Interviewer: The target is electron transfer flavoprotein subunit beta: MSEKFIVMTYRKNRGNLVPGEMRQASNPISAERIAGAMAPRFAGVAAYAVQVDEETGDMTEPRLLARHGEIADLLAA

The starting nanobody, numbered sequentially along its chain, is: EVQLVESGGGLVQAGESLRLSCAASGSKYPILSMGWYRQPPGKQREGVAAIVLSVLPVYAESVKGRFAISKANAKNTVYLQMNSLRPEDTAVYYCKVIDEEGDYWGQGTQVTVSS

Modelled complex:
């Protein structure tokens, strides 16, 4: 297992908030910085830490590091 | 149009396991999320687990540590491994797929956990 840091954008599509793109950052501070820099261009941006299985590439549930704007409850119906 | 084929439900005793699967076909756009929602008897539908952007799993607090979601990307198929089942997990489980054009729901599969 290794720890990775990602930045996820959120955009509105026909009134719904949906995930858009995912980028990788090298460390948690960079993830927060990238999220802040991207925030004006998207409906929302969040930075997360995840654990990744090095052999399979599987990620574990994300831990929120930073949020900007509108981010979704990804389990909202 | 997106078509969903769900399977894997049934009747089990508390503490046992079940594995649900949902295969999506017919989407002309990238799938943004695939996941599972459930409706317990007499209650509103609630989120259970989803894989976002094919890589990011999210879980309801009540199932963390017991349920595991995974996806076979080449087949657009999502799986929910449900371990240590409890009677309160009894519900109709629905697959949900979100693509660029909309939300799509499966027909639902019954999971019943007896004590």
């Amino acid at each position: 297992m290794s720890e990775k840091f990602i930045v996820m954008t959120y955009r509105k599509n026909r009134g719904n908030l949906v995930p858009g793109e995912m980028r990788q950052a090298s460390n948690p501070i960079s993830a927060e910085r990238i999220a802040g820099a991207m925030a004006p261009r998207f409906a929302g941006v969040a930075a997360y830490a995840v654990q990744v299985d090095e052999e399979t590439g599987d990620m574990t549930e994300p831990r929120l590091l930073a949020r900007h704007g509108e981010i979704a409850d990804l389990l909202a119906a | 149009e997106v078509q969903l084929v769900e399977s894997g439900g049934g009747l089990v005793q508390a503490g046992e396991s079940l594995r649900l699967s949902c295969a999506a076909s017919g989407s002309k756009y990238p799938i943004l999320s695939m996941g599972w929602y459930r409706q317990p008897p007499g209650k509103q539908r609630e989120g259970v687990a989803a894989i976002v952007l094919s890589v990011l799993p999210v879980y309801a607090e009540s199932v963390k540590g017991r349920f595991a979601i995974s996806k076979a990307n080449a087949k657009n198929t999502v799986y929910l491994q449900m371990n240590s089942l409890r009677p309160e997990d009894t519900a109709v489980y629905y697959c949900k797929v979100i693509d660029e054009e909309g939300d799509y729901w499966g027909q639902g599969t019954q999971v019943t956990v007896s004590s």

Designer: All the structures and outcomes here are computed predictions about the binding interface, not measurements.

Interviewer: The first step changes the binder's CDR2: leucine 53 to tryptophan, leucine 56 to phenylalanine and proline 57 to arginine. Is that an improvement in predicted binding?

Designer: Yes, and it becomes the running best. Trp53 keeps the target's Met8 and trades Pro19 and Glu21 for Met22. Phe56 extends beyond the target's Met8 and Pro62 to Ile6, Val50, Met59 and Leu74. Arg57 forms a salt bridge with the target's Asp58, and binder positions 55 and 57 both gain backbone hydrogen bonds with its Met59. Proline lacks a backbone NH, so replacing it may help, though no substitution is isolated.

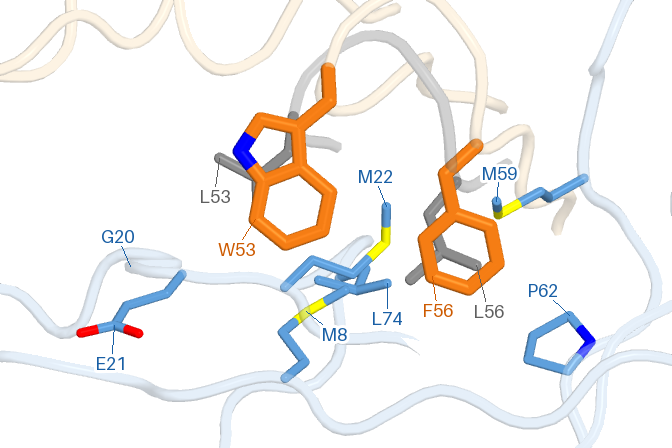
Leucine 53 to tryptophan and leucine 56 to phenylalanine near the target's Met8, Met22 and Met59, with old side chains gray, new ones orange and target residues blue. Only one of the repeated predictions is pictured each time, with dashes for its possible hydrogen bonds; the discussion ignores those that don't recur across predictions.

Interviewer: Valine 55 to isoleucine and valine 58 to serine: predicted gain, loss, or wash?

Designer: A loss, with no reliable placement on the target. Val55 bonds to the target's Met59 through its backbone, which isoleucine could also do. Val58 rests against the target's Pro62, Leu74 and Leu75, so I suspect small, polar serine suits that greasy patch poorly.

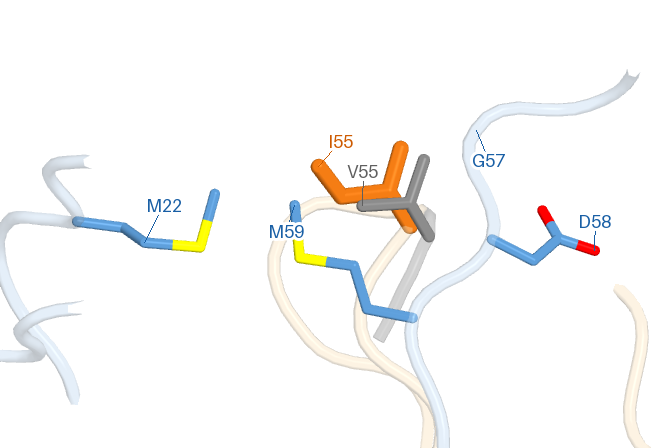
Valine 55 to isoleucine beside the target's Met22, Gly57, Asp58 and Met59.

Interviewer: What's the verdict on serine 54 to proline with arginine 57 to serine?

Designer: Unfavourable, with weaker predicted binding and an uncertain pose. Ser54 has no consistent target contact, but proline could constrain the loop. Ser57 also cannot reproduce the salt bridge to the target's Asp58. Either might contribute.

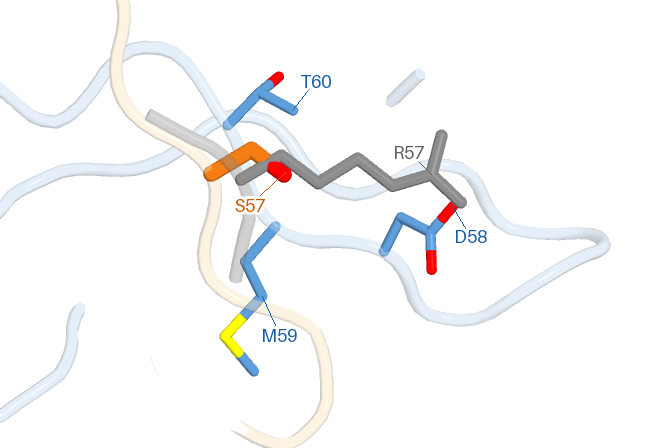
Arginine 57 to serine beside the target's Asp58, Met59 and Thr60.

Interviewer: How do you rate arginine 57 to valine with glutamate 100 to leucine, in CDR3?

Designer: Most likely harmful; the predicted complex is unreliable. Arg57 pairs with the target's Asp58 and Glu100 with its Arg11. Hydrocarbon side chains can make neither salt bridge, and I can't apportion the loss between them.

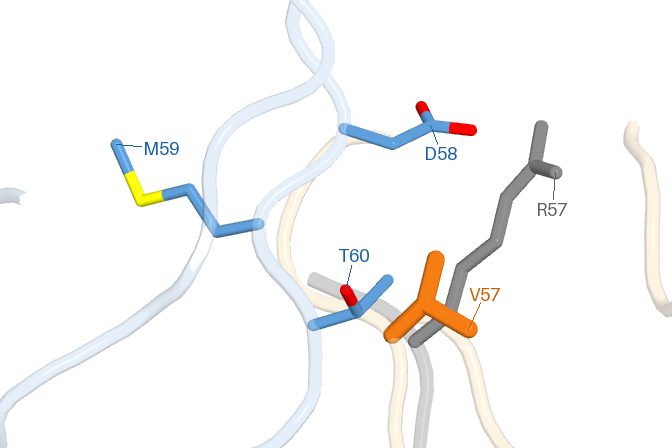
Arginine 57 to valine near the target's Asp58, Met59 and Thr60.

Interviewer: Do valine 55 to tyrosine, arginine 57 to aspartate and glutamate 101 to leucine reduce predicted affinity?

Designer: Yes, and no clear pose emerges. Asp57 would put a negative charge beside the target's Asp58, inviting repulsion. Tyrosine adds bulk where the binder's backbone meets the target's Met59. Glu101 bonds to the target's Arg14 through backbone, so leucine's effect is harder to judge.

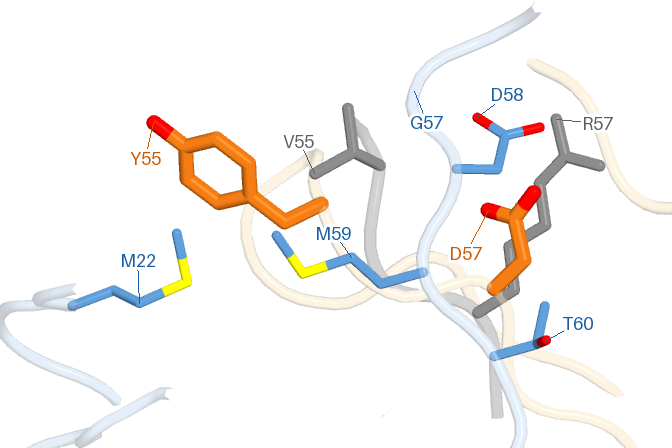
Valine 55 to tyrosine and arginine 57 to aspartate near the target's Met22, Asp58 and Met59.

Interviewer: Are valine 58 to asparagine, isoleucine 98 to leucine and aspartate 103 to glutamate an improvement on the running best?

Designer: No, a predicted step backward, without a dependable pose. The two CDR3 substitutions are conservative, at residues that only graze the target's Val18 and Asn16. The likelier cause is a polar amide replacing Val58 against the target's Pro62, Leu74 and Leu75.

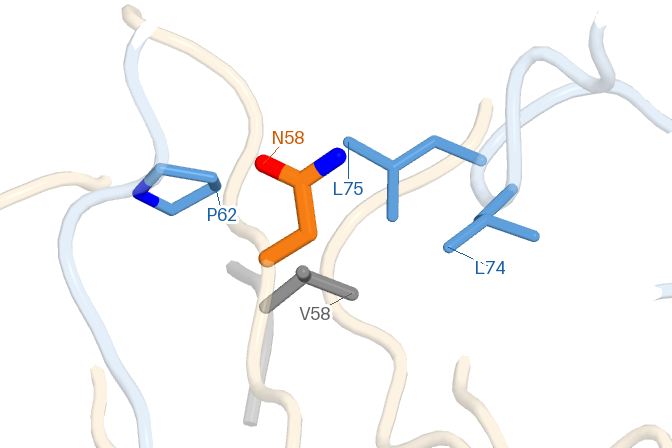
Valine 58 to asparagine beside the target's Pro62, Leu74 and Leu75.

Interviewer: Phenylalanine 56 to tryptophan, glutamate 100 to serine and glutamate 101 to isoleucine: gain, loss, or wash?

Designer: A predicted loss, with the binder's position unresolved. Phe56 sits among hydrophobic target residues including Met8, Val50 and Leu74, where tryptophan may be too large. CDR3 also loses two negative charges near the target's Arg11 and Arg14, which could be enough alone.

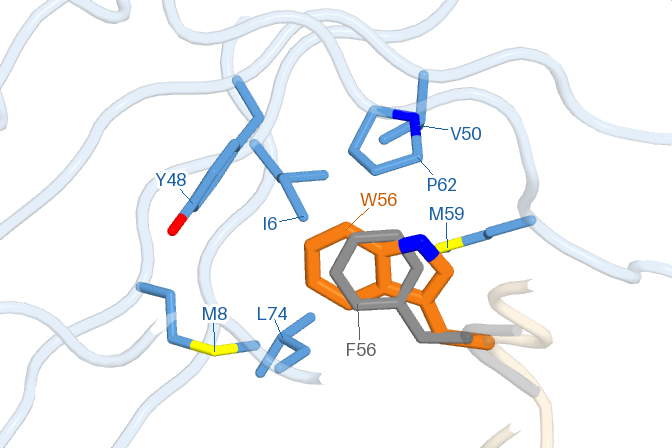
Phenylalanine 56 to tryptophan among the target's Ile6, Met8, Tyr48, Val50, Met59, Pro62 and Leu74.

Interviewer: Your verdict on valine 55 to lysine with arginine 57 to phenylalanine?

Designer: Neutral; predicted binding is about the same, so the running best stays. Both positions keep their backbone hydrogen bonds with the target's Met59. Phe57 gives up the salt bridge and lies against the target's Asp58 and Thr60. That suggests the backbone pairing matters more than the charge at 57.

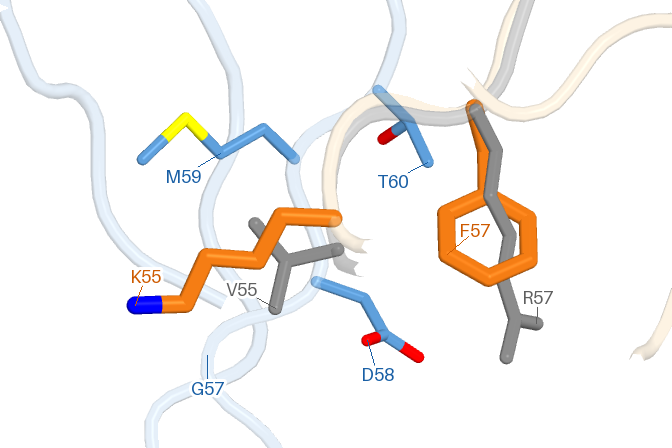
Valine 55 to lysine and arginine 57 to phenylalanine along the target's Gly57, Asp58, Met59 and Thr60.

Interviewer: Rate glutamate 100 to leucine with glutamate 101 to glutamine.

Designer: Probably harmful, and the modelled pose is uncertain. CDR2 is untouched, so this points to the acidic pair in CDR3. Glutamine keeps roughly the shape of Glu101, but leucine cannot replace Glu100's salt bridge with the target's Arg11, which makes that my main suspect.

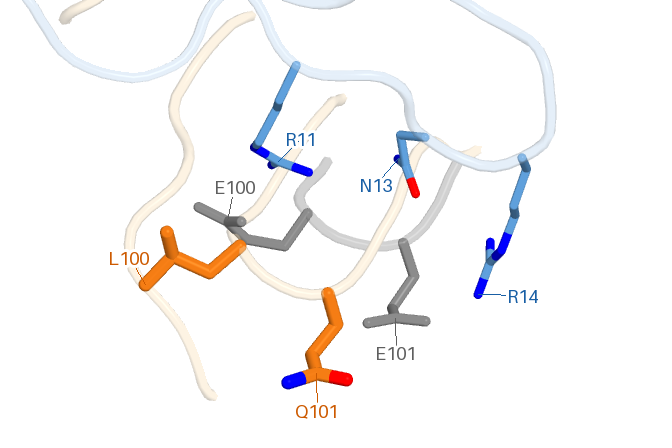
Glutamate 100 to leucine and glutamate 101 to glutamine near the target's Arg11, Asn13 and Arg14.

Interviewer: Do alanine 50 to methionine, lysine 96 to tyrosine and glutamate 100 to lysine lower affinity?

Designer: Yes, in the prediction, which finds no convincing pose. Lys100 would face the target's Arg11 with a like charge. Ala50 and Lys96 only brush the target's tail, from Leu74 to Ala77, and bulkier replacements might crowd it.

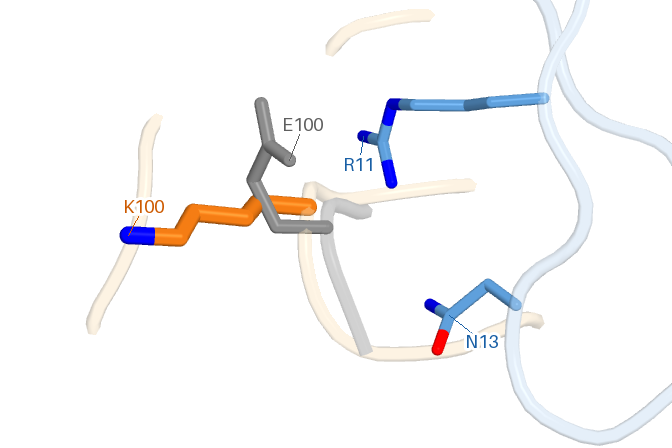
Glutamate 100 to lysine near the target's Arg11 and Asn13, with the variant laid onto the earlier design's pose.

Interviewer: Is tryptophan 53 to leucine with arginine 57 to proline an improvement?

Designer: No, it's predicted to be worse, and the pose is doubtful. Both are reversions to the start. Leucine offers the target's Met8 and Met22 less surface, while proline removes the salt bridge and cannot donate a backbone hydrogen bond to its Met59. Evidently Phe56 alone doesn't preserve the first step's gain.

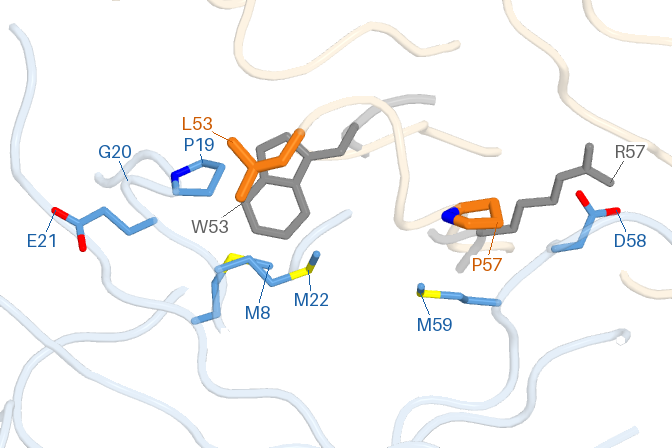
Tryptophan 53 to leucine and arginine 57 to proline near the target's Met8, Met22, Asp58 and Met59.

Interviewer: Tryptophan 53 to leucine, arginine 57 to alanine and glutamate 100 to aspartate: gain, loss, or wash?

Designer: A predicted wash, so it isn't kept. Leu53 makes only light contact with the target's Met8 and Gly20 through Met22. Ala57 retains the backbone bond with its Met59, and Asp100 keeps both the Arg11 salt bridge and the backbone bond to Asn13. Since Leu53 is tolerated here, proline probably explains the previous step.

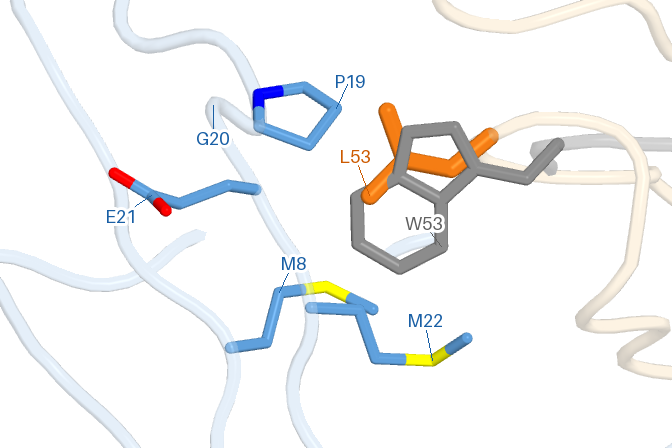
Tryptophan 53 to leucine beside the target's Met8, Pro19, Gly20, Glu21 and Met22.

Interviewer: What's the verdict on phenylalanine 56 to glycine with aspartate 103 to alanine?

Designer: Neutral in predicted binding, and the running best stands. Neither new residue holds a target contact, and the pose shifts. The binder's Val55 loses its backbone bond but settles against the target's Met8 and Met59, while Arg57 bonds to the backbone of the target's Thr56. That rearrangement may compensate for the missing ring.

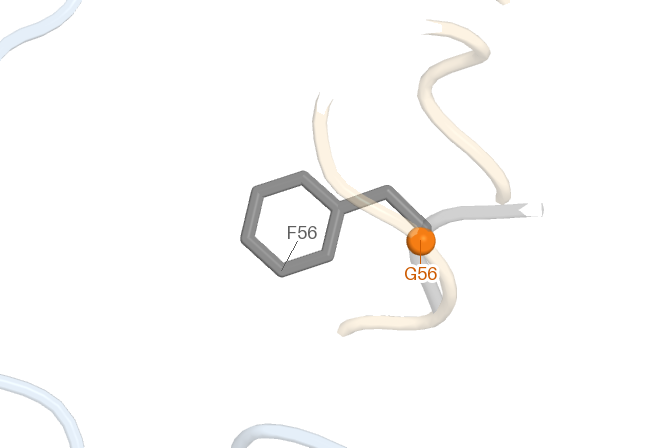
Phenylalanine 56 to glycine, with the old binder laid onto the new pose and no target residue close enough to draw.

Interviewer: How do you rate leucine 32 to arginine, alanine 50 to proline and tyrosine 59 to glycine?

Designer: Very harmful, by the prediction, with no trustworthy pose. The original residues make only glancing contacts, which don't explain so large a drop. Arg32, in CDR1, could repel the target's Arg11, and proline and glycine could destabilize the strands flanking the CDR2 loop.

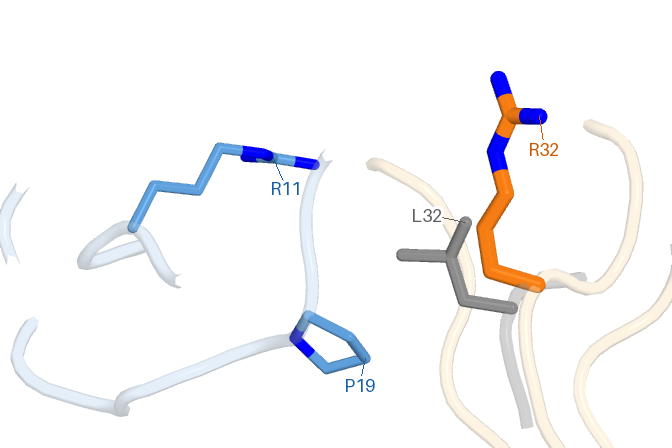
Leucine 32 to arginine near the target's Arg11 and Pro19, with the variant laid onto the earlier design's pose.

Interviewer: Do tryptophan 53 to glycine, glutamate 100 to tyrosine and glutamate 101 to lysine reduce affinity?

Designer: Yes, predicted affinity falls and the placement is unclear. Glycine leaves nothing to cover the target's Met8 and Met22. Tyr100 cannot form the salt bridge to its Arg11, and Lys101 brings positive charge near its Arg14. Any of these could hurt.

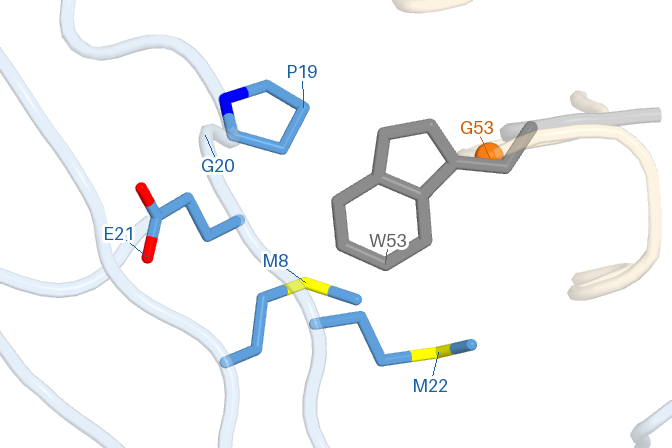
Tryptophan 53 to glycine beside the target's Met8, Pro19, Gly20, Glu21 and Met22.

Interviewer: Is phenylalanine 56 to leucine with arginine 57 to leucine an improvement?

Designer: Yes, a predicted improvement, and the new running best. Leu56 keeps only the target's Met59 and Pro62 from phenylalanine's broad patch. Leu57 lies against its Asp58 and Thr60, preserving the backbone bond with Met59 but not the salt bridge. The contacts don't explain the gain; perhaps the smaller side chains let the loop sit more comfortably.

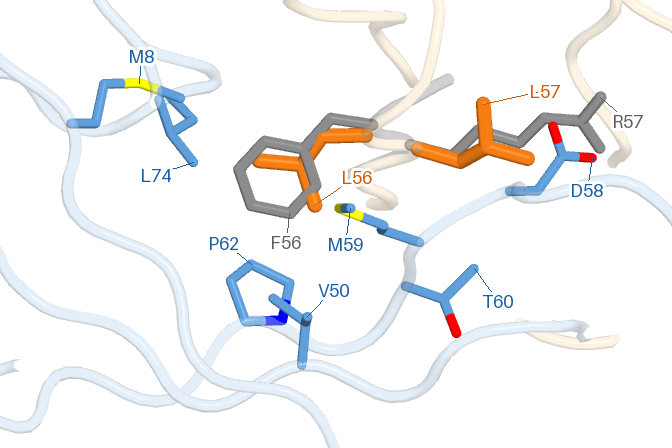
Phenylalanine 56 to leucine and arginine 57 to leucine near the target's Met8, Asp58, Met59, Thr60 and Pro62.

Interviewer: Tryptophan 53 to leucine, valine 55 to threonine and valine 58 to isoleucine: gain, loss, or wash?

Designer: A large predicted gain, and all three carry forward. Leu53 gives up tryptophan's hydrogen bond to the target's Gly20 but adds contact with Met8 and Pro19. Thr55 is shaped like valine and keeps its contacts with the target's Met22 and Met59, while its hydroxyl can account for a new hydrogen bond to the Gly57 backbone. Ile58 reaches the target's Pro62 as well as Leu74 and Leu75. The credit can't be assigned to any one.

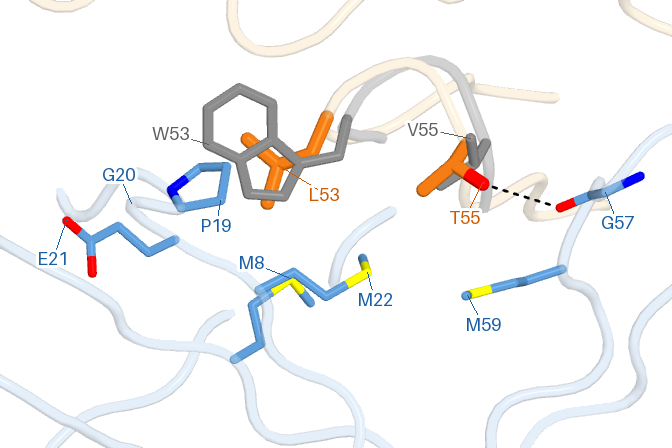
Tryptophan 53 to leucine and valine 55 to threonine near the target's Met8, Pro19, Met22, Gly57 and Met59.

Interviewer: Your verdict on isoleucine 58 to valine with glutamate 100 to aspartate?

Designer: Neutral, with predicted binding essentially unchanged, so neither is kept. Val58 loses the target's Pro62 but holds Leu74 and Leu75, and Asp100 preserves the bonds to its Arg11 and Asn13. This suggests the previous gain owes more to positions 53 and 55 than to isoleucine.

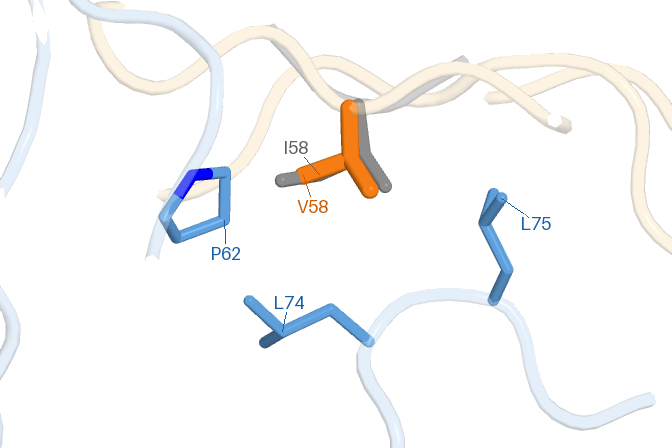
Isoleucine 58 to valine beside the target's Pro62, Leu74 and Leu75.

Interviewer: Which design is best overall?

Designer: The one from step 17, predicted to bind far better than the start, with a confident interface. Its net substitutions are valine 55 to threonine, proline 57 to leucine and valine 58 to isoleucine: EVQLVESGGGLVQAGESLRLSCAASGSKYPILSMGWYRQPPGKQREGVAAIVLSTLLIYAESVKGRFAISKANAKNTVYLQMNSLRPEDTAVYYCKVIDEEGDYWGQGTQVTVSS

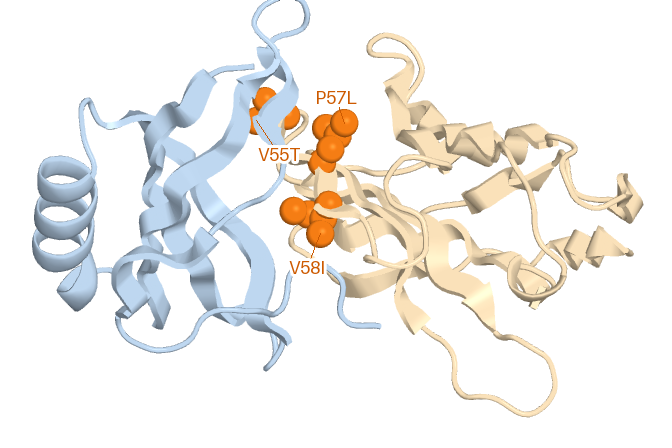
The final complex, with the target pale blue, the binder pale orange and side chains that differ from the start as orange spheres.

Interviewer: What does this target want from a binder?

Designer: The predictions favor a CDR2 whose backbone pairs with the target's Met59 at positions 55 and 57. Threonine at 55 adds a bond to the target's Gly57, and 57 accepts leucine, arginine, phenylalanine or alanine. Around that, they favor moderate hydrophobic side chains: Val52 and Leu53 over the target's Met8 and Pro19, Leu56 against Met59 and Pro62, and isoleucine or valine at 58 against Leu74 and Leu75. The framework's Tyr37 covers the target's tail.

In CDR3, they favor glutamate or aspartate at 100 for the target's Arg11, and retaining Glu101, which pairs with its Arg14 in the final model. They disfavor proline or aspartate at 57, polar residues at 58, losing the acid at 100, and proline or glycine at 50 and 59 respectively, though all of these are inferred from combined substitutions.